Shaping an antibody Fv against Mediator subunit 20

The target is Mediator of RNA polymerase II transcription subunit 20 (mdt-20) from Caenorhabditis briggsae.

Target sequence: MGVSWVFEAEQTAKSVERILEGIGAELMGQFQVDVIPYNPATPSTDYATNIVMHHSKCPQSTFSICPKTDFRVSPKAVCDRGFDLILGKLAGGLVIDNAGKIEINGNEYNIHSDWTVRVGTATQGTTVKGVVVEVEYDPTVIIVQCREMMAEFIKQVFNKYHETQPEIFKITEKPERYSTLDTMWQYLQIAAKLRKKT

Starting Fv, with each chain numbered sequentially: VH: EVQLVQSGAEVKKPGATVKISCKVSGYTFTDYYMHWVQQAPGKGLEWMGWVDPKDGETDVAEKFQGRVTITADTSTDTAYMELSSLRSEDTAVYYCATDLYYWGDYFDYWGQGTTVTVSS VL: DIQMTQSPSSLSASVGDRVTITCKASQSISSYVDWYQQKPGKAPKLLIYAASSLQSGVPSRFSGSGSGTDFTFTISSLQPEDIATYYCQQSYSTPYTFGGGTKVEIK

This is the structural model for those sequences.
């Protein structure tokens, strides 16, 4: 996966998809992201809330973040899918919060082979919470090589959203590669805000 | 040590405006929502709204829409709640509160409260 | 808006008694219920979050249970320092709403 810019759209998922189709985007299939809170099971100072996440483009991976406000200081891990089983059977300190789960489901598009755009509807239970768009530039994992180009792409396609960069884009990128955890952090931040809306 | 320190008590006349401050220390102000809660004398707690200090996005309960403005100043780590067109029923203690988790707005830190008295 | 119906509105009990307070939500809110203690002239203090999780530093005589619409807060053995008003709150969706409160007194 390349560098992603994830944002909440004000339009409906169908409106966003019409924009993409109008510029010749090719429908590639469906995608899903889920954001699942696990809370401490008993009164204890030993455990904190874990947010467990999956992205359908990484079907072999489970992402776990104990969110602090800054990505760099938040404990985080990428695990194989066996981690899901461990959480369900052996995690005596954590309990899944199914009602707090945010699911993002939608369609994936490709534009000129280099760009992948995912458009999804976020739901909590049966309640629609908003529309989420992920713009991925596939050829690089180095933010400074593509962030201005990604902003221009978003401006040209949507004529909006390009002025509010993800927090991860504002951090000075030093030799570290952009990873899928950076994408999942963006989904976590958006899901946290969407959960709080009516 | 996390602290939320509110401005002092105020006495106002009907129709006036009050602006209460809540200065934050002990955590990164821009990382968490700030909430405001009203408690009228002898009554329960009522949520008024929140602000995201990072970008100024806000939500205000319908009861207070049109009269309440909730803001944040990141240069001073201070949140504000402004209530206009004051009425006698706005006589209350006002609290700022925050949670330091992403999931759930259970308020683990509260300001000391600011008493606003509206009398003719 | 989600209404939280808290009962009783007041109660009196003896030191050592088991005290039970209930909240009923007007719709399912999973486990997004928090319980606060408020003493006169003081800000509320969080005791229980996520229906059953005890906040750090809170004595183990306090507990919470429930999911969906029906929630219970319990003091297993009432102590003199537990004289206060107790509130439930839903944190499932805005506007967040509180129960009407339960004033707990010693006989």
């Amino acid at each position: 996966m390349g560098v992603s810019w994830v944002f909440e759209a004000e339009q409906t998922a169908k409106s966003v998809e019409r924009i993409l189709e109008g510029i010749g985007a090719e429908l590639m299939g469906q995608f899903q992201v889920d954001v699942i809170p696990y809370n401490p099971a008993t009164p204890s100072t030993d455990y904190a809330t874990n947010i467990v996440m999956h992205h359908s483009k990484c079907p072999q991976s489970t992402f776990s973040i104990c969110p602090k406000t800054d990505f760099r200081v938040s404990p985080k891990a990428v695990c194989d899918r066996g981690f899901d089983l461990i959480l369900g059977k052996l995690a005596g300190g954590l309990v899944i919060d199914n009602a707090g789960k945010i699911e993002i489901n939608g369609n994936e598009y490709n534009i000129h082979s280099d760009w992948t755009v995912r458009v999804g509807t976020a739901t909590q239970g049966t309640t629609v919470k908003g529309v989420v768009v992920e713009v991925e530039y596939d050829p690089t994992v180095i933010i400074v090589q593509c962030r201005e180009m990604m902003a221009e792409f978003i401006k040209q396609v949507f004529n909006k959203y390009h002025e509010t960069q993800p927090e991860i884009f504002k951090i000075t990128e030093k030799p570290e590669r952009y990873s899928t955890l950076d994408t999942m952090w963006q989904y976590l931040q958006i899901a946290a805000k969407l959960r709080k809306k009516t | 040590e996390v602290q939320l320190v509110q401005s002092g008590a105020e006495v106002k006349k009907p129709g006036a405006t009050v602006k209460i401050s809540c200065k934050v220390s002990g955590y990164t102000f821009t990382d968490y929502y700030m909430h405001w809660v009203q408690q009228a004398p002898g009554k329960g707690l009522e949520w008024m709204g929140w602000v995201d200090p990072k970008d100024g996005e806000t939500d205000v309960a319908e009861k207070f829409q049109g009269r309440v403005t909730i803001t944040a100043d990141t240069s001073t780590d201070t949140a504000y709640m402004e209530l206009s067109s004051l009425r006698s029923e706005d006589t209350a203690v006002y609290y700022c509160a925050t949670d330091l988790y992403y999931w759930g707005d259970y308020f683990d830190y509260w300001g000391q409260g600011t008493t606003v008295t509206v009398s003719s | 808006d989600i209404q939280m119906t808290q009962s009783p509105s007041s109660l009196s009990a003896s030191v050592g008694d088991r005290v039970t307070i209930t909240c009923k939500a007007s719709q399912s809110i999973s486990s997004y219920v928090d319980w606060y203690q408020q003493k006169p002239g003081k800000a509320p203090k969080l005791l229980i979050y996520a229906a059953s999780s005890l906040q750090s530093g809170v004595p183990s005589r306090f507990s919470g249970s429930g999911s969906g619409t029906d929630f219970t807060f319990t003091i297993s053995s009432l102590q003199p320092e537990d004289i206060a008003t107790y509130y439930c709150q839903q944190s499932y969706s805005t506007p967040y709403t509180f129960g009407g409160g339960t004033k707990v007194e010693i006989k």

All structures and binding changes here are computed predictions, not laboratory measurements.

The first variant carries heavy W103→Y + heavy G104→E + light P95→H, and its predicted affinity worsens. Neither it nor the starting design settles into a reliable pose, so contacts cannot explain the loss. The starting design remains the incumbent, the best so far and the parent of the next variant.

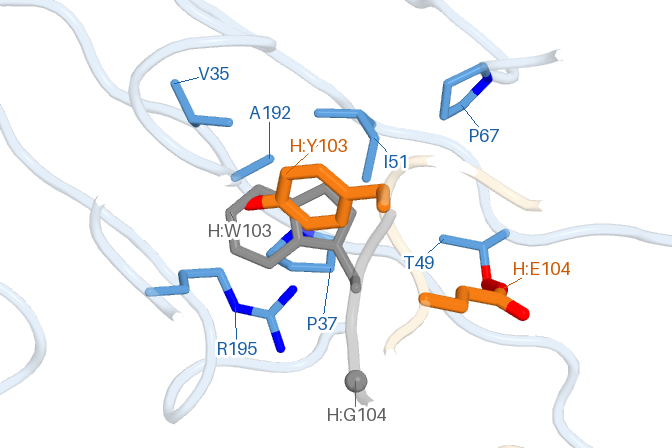
Heavy W103→Y + heavy G104→E near target V35, P37, I51 and R195, with old side chains gray, new ones orange and target residues blue. Each close-up shows one of several predicted models, with close polar atoms joined by dashes; the discussion ignores those that don't recur across predictions.

Compared with the incumbent, heavy D31→S + heavy Y102→I + light T94→K is predicted to leave affinity about the same. The placement is still too uncertain to interpret, and the substitutions are dropped.

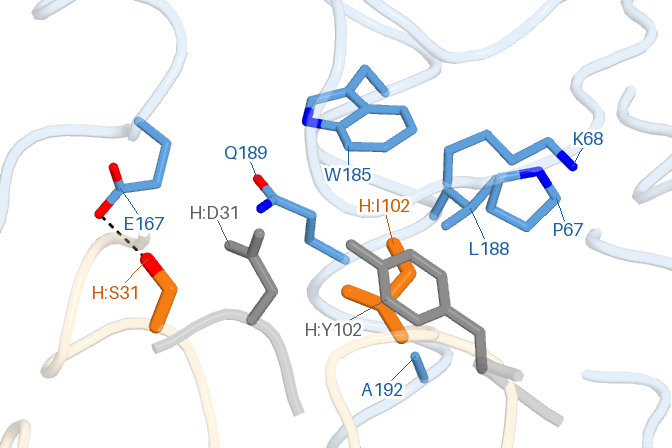
Heavy Y102→I + heavy D31→S near target P67, K68, Q189 and A192.

Given heavy K54→R + heavy T98→R + heavy G104→H + light S93→D, the antibody is expected to bind far better. A credible pose emerges, in which light D93 forms a salt bridge with target K129 and heavy H104 grazes target N39 and T49. Heavy R98 makes no lasting target contact, and heavy R54 sits near the like charge of target K193. The salt bridge is a plausible contributor, but no substitution can be credited alone. All four enter the new incumbent.

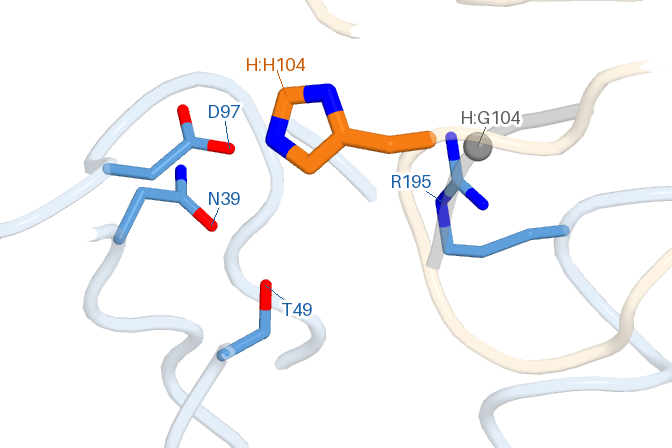
Heavy G104→H near target N39, T49, D97 and R195.

With heavy Y33→D + heavy D52→I + heavy E57→W + light S52→W + light T94→Y, modelled engagement of the target wanes. The pose shifts, and although heavy D33 pairs with target K196, CDR-H2 gives up its salt bridges to target K193 and K197. Light Y94 only brushes target K196, where threonine packs against both that lysine and target T198. This lysine-rich stretch probably prefers carboxylates to hydrophobic replacements. The incumbent stands.

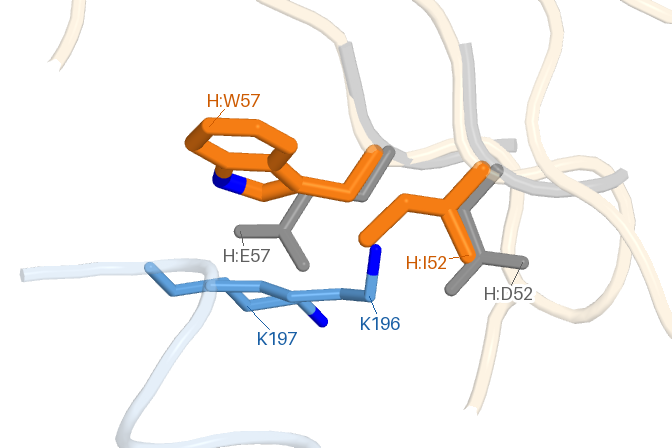
Heavy E57→W + heavy D52→I near target K196 and K197, with the old binder laid onto the new pose.

The model estimates that heavy H35→N + heavy V60→Y + heavy L100→R + heavy Y101→P + heavy H104→N boosts binding. In CDR-H3, heavy R100 and N104 replace glancing contacts with packing against target Y47. Heavy N104 also hydrogen-bonds to target N39 and Y47, and the backbone of heavy R100 to target K196. Heavy P101 stays peripheral, while heavy N35 and Y60 have no stable hold on the target. A closer fit around target Y47 may explain the gain, and all five substitutions are carried forward.

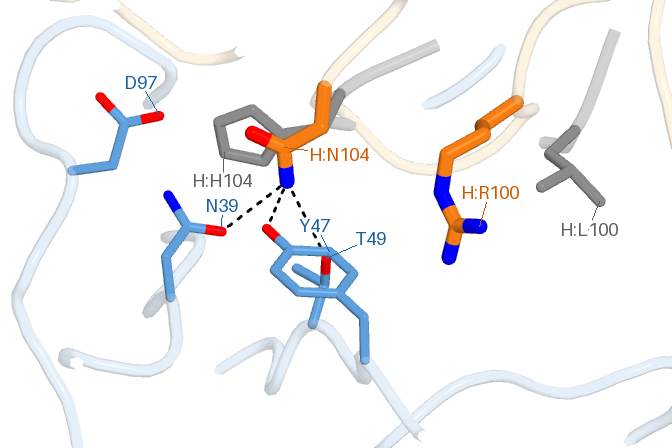
Heavy H104→N + heavy L100→R near target N39, Y47, T49 and D97.

Next comes heavy D105→W, and predicted affinity worsens. The CDR-H3 aspartate forms salt bridges with target R195 and K196, whereas tryptophan merely lies against them. Added surface apparently cannot replace charge pairing at this basic patch, so the aspartate stays.

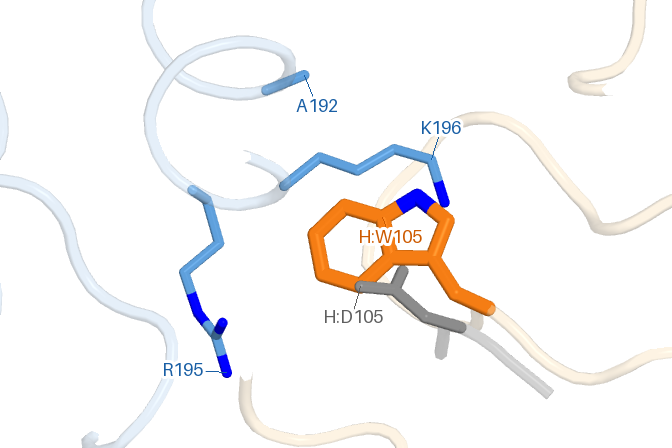
Heavy D105→W near target A192, R195 and K196.

Relative to the incumbent, heavy N104→Y is predicted to reduce affinity. Tyrosine keeps the hydrogen bond to target N39 and reaches target D97 and T49, but abandons target Y47. Contacts rearrange elsewhere too, with heavy D31 losing its bond to target T69. The larger ring may unsettle the wider interface, and it is not kept.

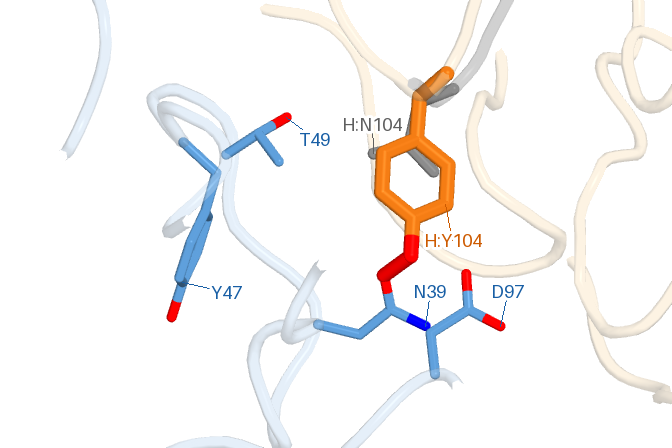
Heavy N104→Y near target N39, Y47, T49 and D97.

Given heavy N104→S instead, the antibody is expected to bind about as well as the incumbent. Serine only skims target Y47 and T49, giving up the asparagine's hydrogen bonds, while heavy Y33 and W50 gain packing against target K193. Those bonds seem either dispensable or readily offset. The incumbent retains asparagine.

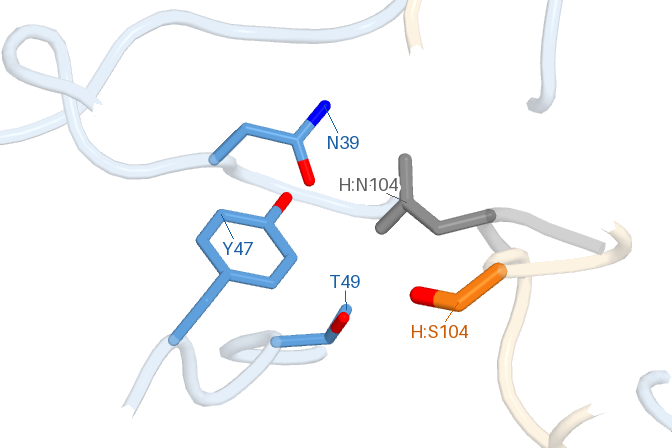
Heavy N104→S near target N39, Y47 and T49.

Modelled engagement of the target by the heavy Y106→W variant intensifies. Tyrosine at this CDR-H3 position makes no persistent contact, whereas the larger indole reaches target Y47. Heavy Y33 also gains packing against target K193, although heavy R100 lets go of target Y47 and its bond to target K196, and heavy N104 loses its bond to target N39. The new aromatic contact probably helps outweigh these losses. This variant becomes the incumbent.

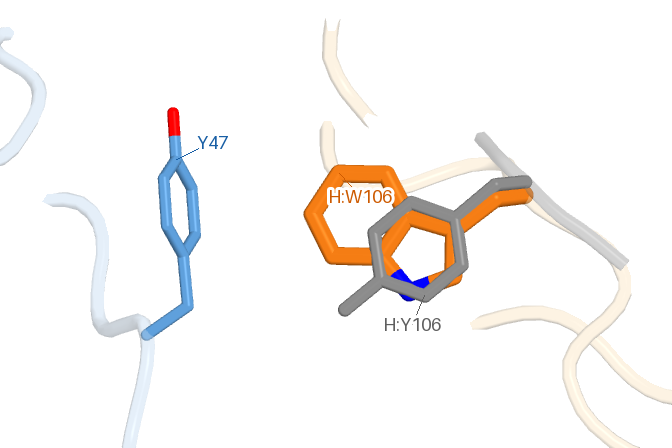
Heavy Y106→W beside target Y47.

The model estimates that heavy W103→E greatly diminishes binding. This CDR-H3 tryptophan nestles among target V35, P37, I51, G100, A191, A192 and R195, and hydrogen-bonds to the backbone of target G100. Glutamate exchanges all of that for contact with target T49. A smaller, charged side chain appears poorly suited to this largely nonpolar pocket, even with an arginine nearby. Tryptophan stays.

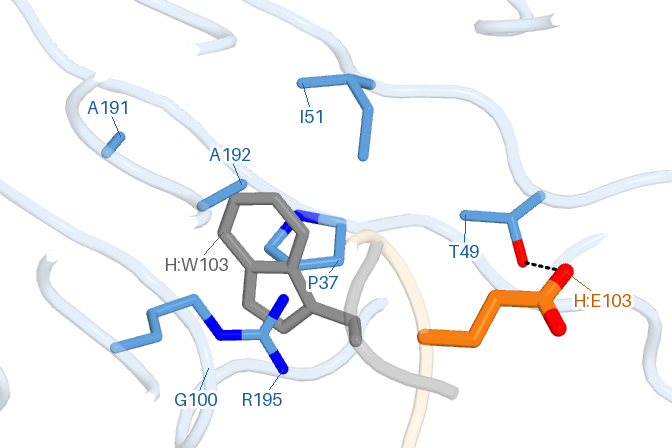
Heavy W103→E near target P37, T49, I51, G100, A191, A192 and R195.

For heavy P101→Y + heavy N104→S + heavy Y109→P, predicted affinity slips slightly. Heavy Y101, like the proline it replaces, only grazes the target helix around A192. Heavy S104 loosens the asparagine's packing against target Y47 and loses its hydrogen bond to target T49, while heavy position 109 has no steady contact either way. The contacts alone do not settle the cause, and the incumbent stands.

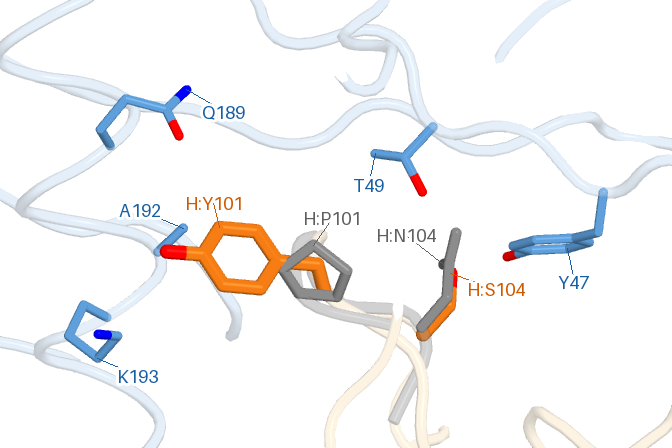
Heavy N104→S + heavy P101→Y near target Y47, T49, Q189, A192 and K193.

Against the incumbent, heavy N104→S + heavy D105→E + heavy W106→Y is predicted to reduce affinity. Heavy S104 preserves the hydrogen bond to target T49, but heavy E105 pairs only with target R195, releasing target K196, and heavy Y106 no longer reaches target Y47. Undoing the tryptophan probably accounts for some of the loss, so the cost of the longer acid is uncertain. None is kept.

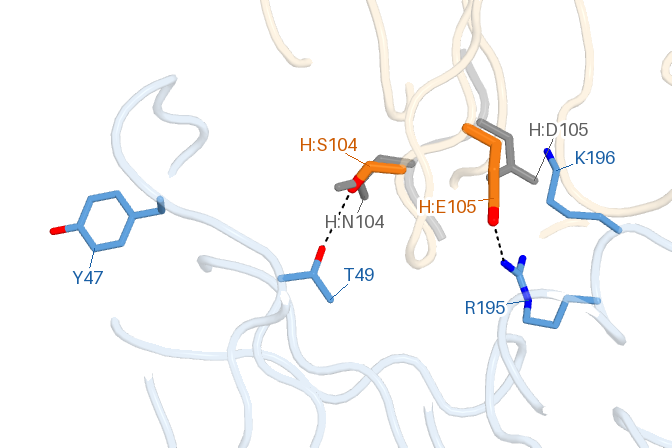
Heavy D105→E + heavy N104→S near target Y47, T49, R195 and K196.

If the antibody receives heavy N104→S + heavy Y109→P, it is expected to bind much as before. Serine again touches target Y47 and T49 only lightly, and heavy P109 stays clear of the target. Since this pair is roughly neutral, heavy P101→Y is the likely source of the slight decline when it accompanies them. The incumbent is unchanged.

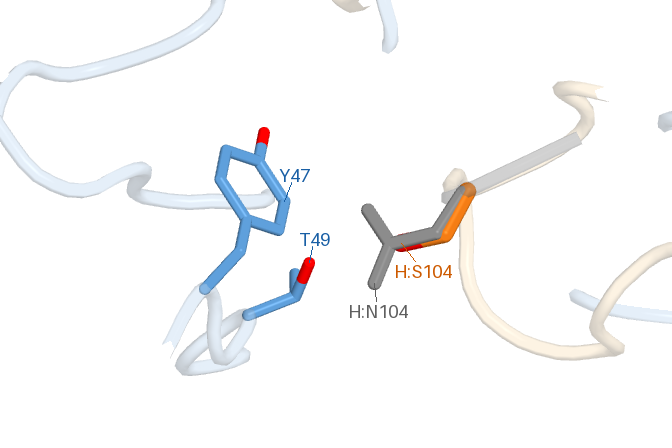
Heavy N104→S near target Y47 and T49.

With heavy N104→S + heavy W106→Y + light Y92→W, computed engagement weakens. In CDR-L3, tryptophan still rests against target A99 and Q124 but lacks the tyrosine's hydrogen bond to the backbone of target A99. Heavy S104 keeps the bond to target T49, while heavy Y106 scarcely reaches target Y47. Either aromatic exchange could contribute to the loss, and the variant is set aside.

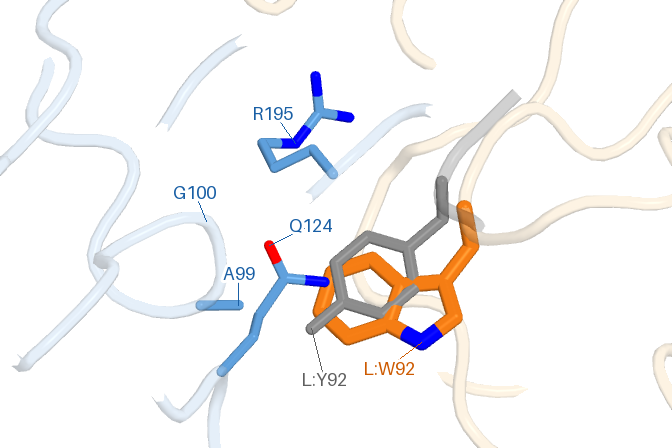
Light Y92→W near target A99, G100, Q124 and R195.

The best design overall is the incumbent established by heavy Y106→W. It also carries heavy N35, R54, Y60, R98, R100, P101 and N104, and light D93. Its interface is modelled with confidence, and it is predicted to bind far better than the starting design.

Final sequence: VH: EVQLVQSGAEVKKPGATVKISCKVSGYTFTDYYMNWVQQAPGKGLEWMGWVDPRDGETDYAEKFQGRVTITADTSTDTAYMELSSLRSEDTAVYYCARDRPYWNDWFDYWGQGTTVTVSS VL: DIQMTQSPSSLSASVGDRVTITCKASQSISSYVDWYQQKPGKAPKLLIYAASSLQSGVPSRFSGSGSGTDFTFTISSLQPEDIATYYCQQSYDTPYTFGGGTKVEIK

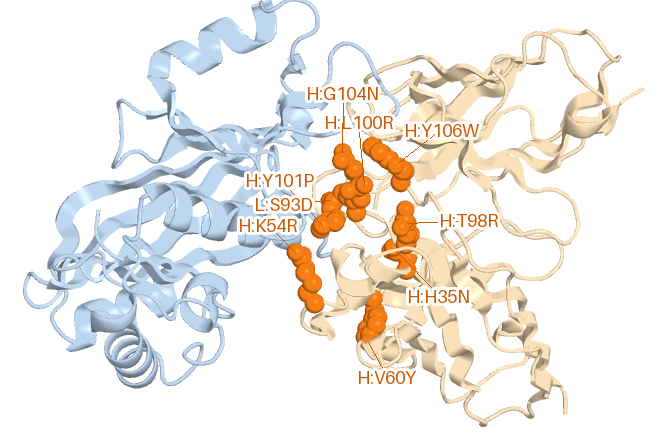
The final complex, with the target pale blue, the binder pale orange and side chains that differ from the start as orange spheres.

The predictions favor a binder anchored by CDR-H3, with tryptophan at heavy 103 filling the nonpolar pocket, aspartate at heavy 105 pairing with target R195 and K196, and tryptophan at heavy 106 reaching target Y47. Heavy 104 suits a small polar residue, either asparagine or serine.

Around this core, though not tested singly, acids meet the target's lysines: heavy D52, D55 and E57 at K193, heavy E57 also at K197, heavy D99 at K196, and light D93 at K129. Heavy Y33, W50 and Y102 pack along the target helix spanning Q189 to K196, light Y92 bonds to the backbone of target A99, and light T94 holds the target's C-terminal residues.

The predictions most clearly disfavor glutamate at heavy 103, bulky aromatics at heavy 104 or 105, and a return to tyrosine at heavy 106. With less certainty, they also argue against tyrosine at heavy 101 and against trading the CDR-H2 acids for hydrophobic side chains.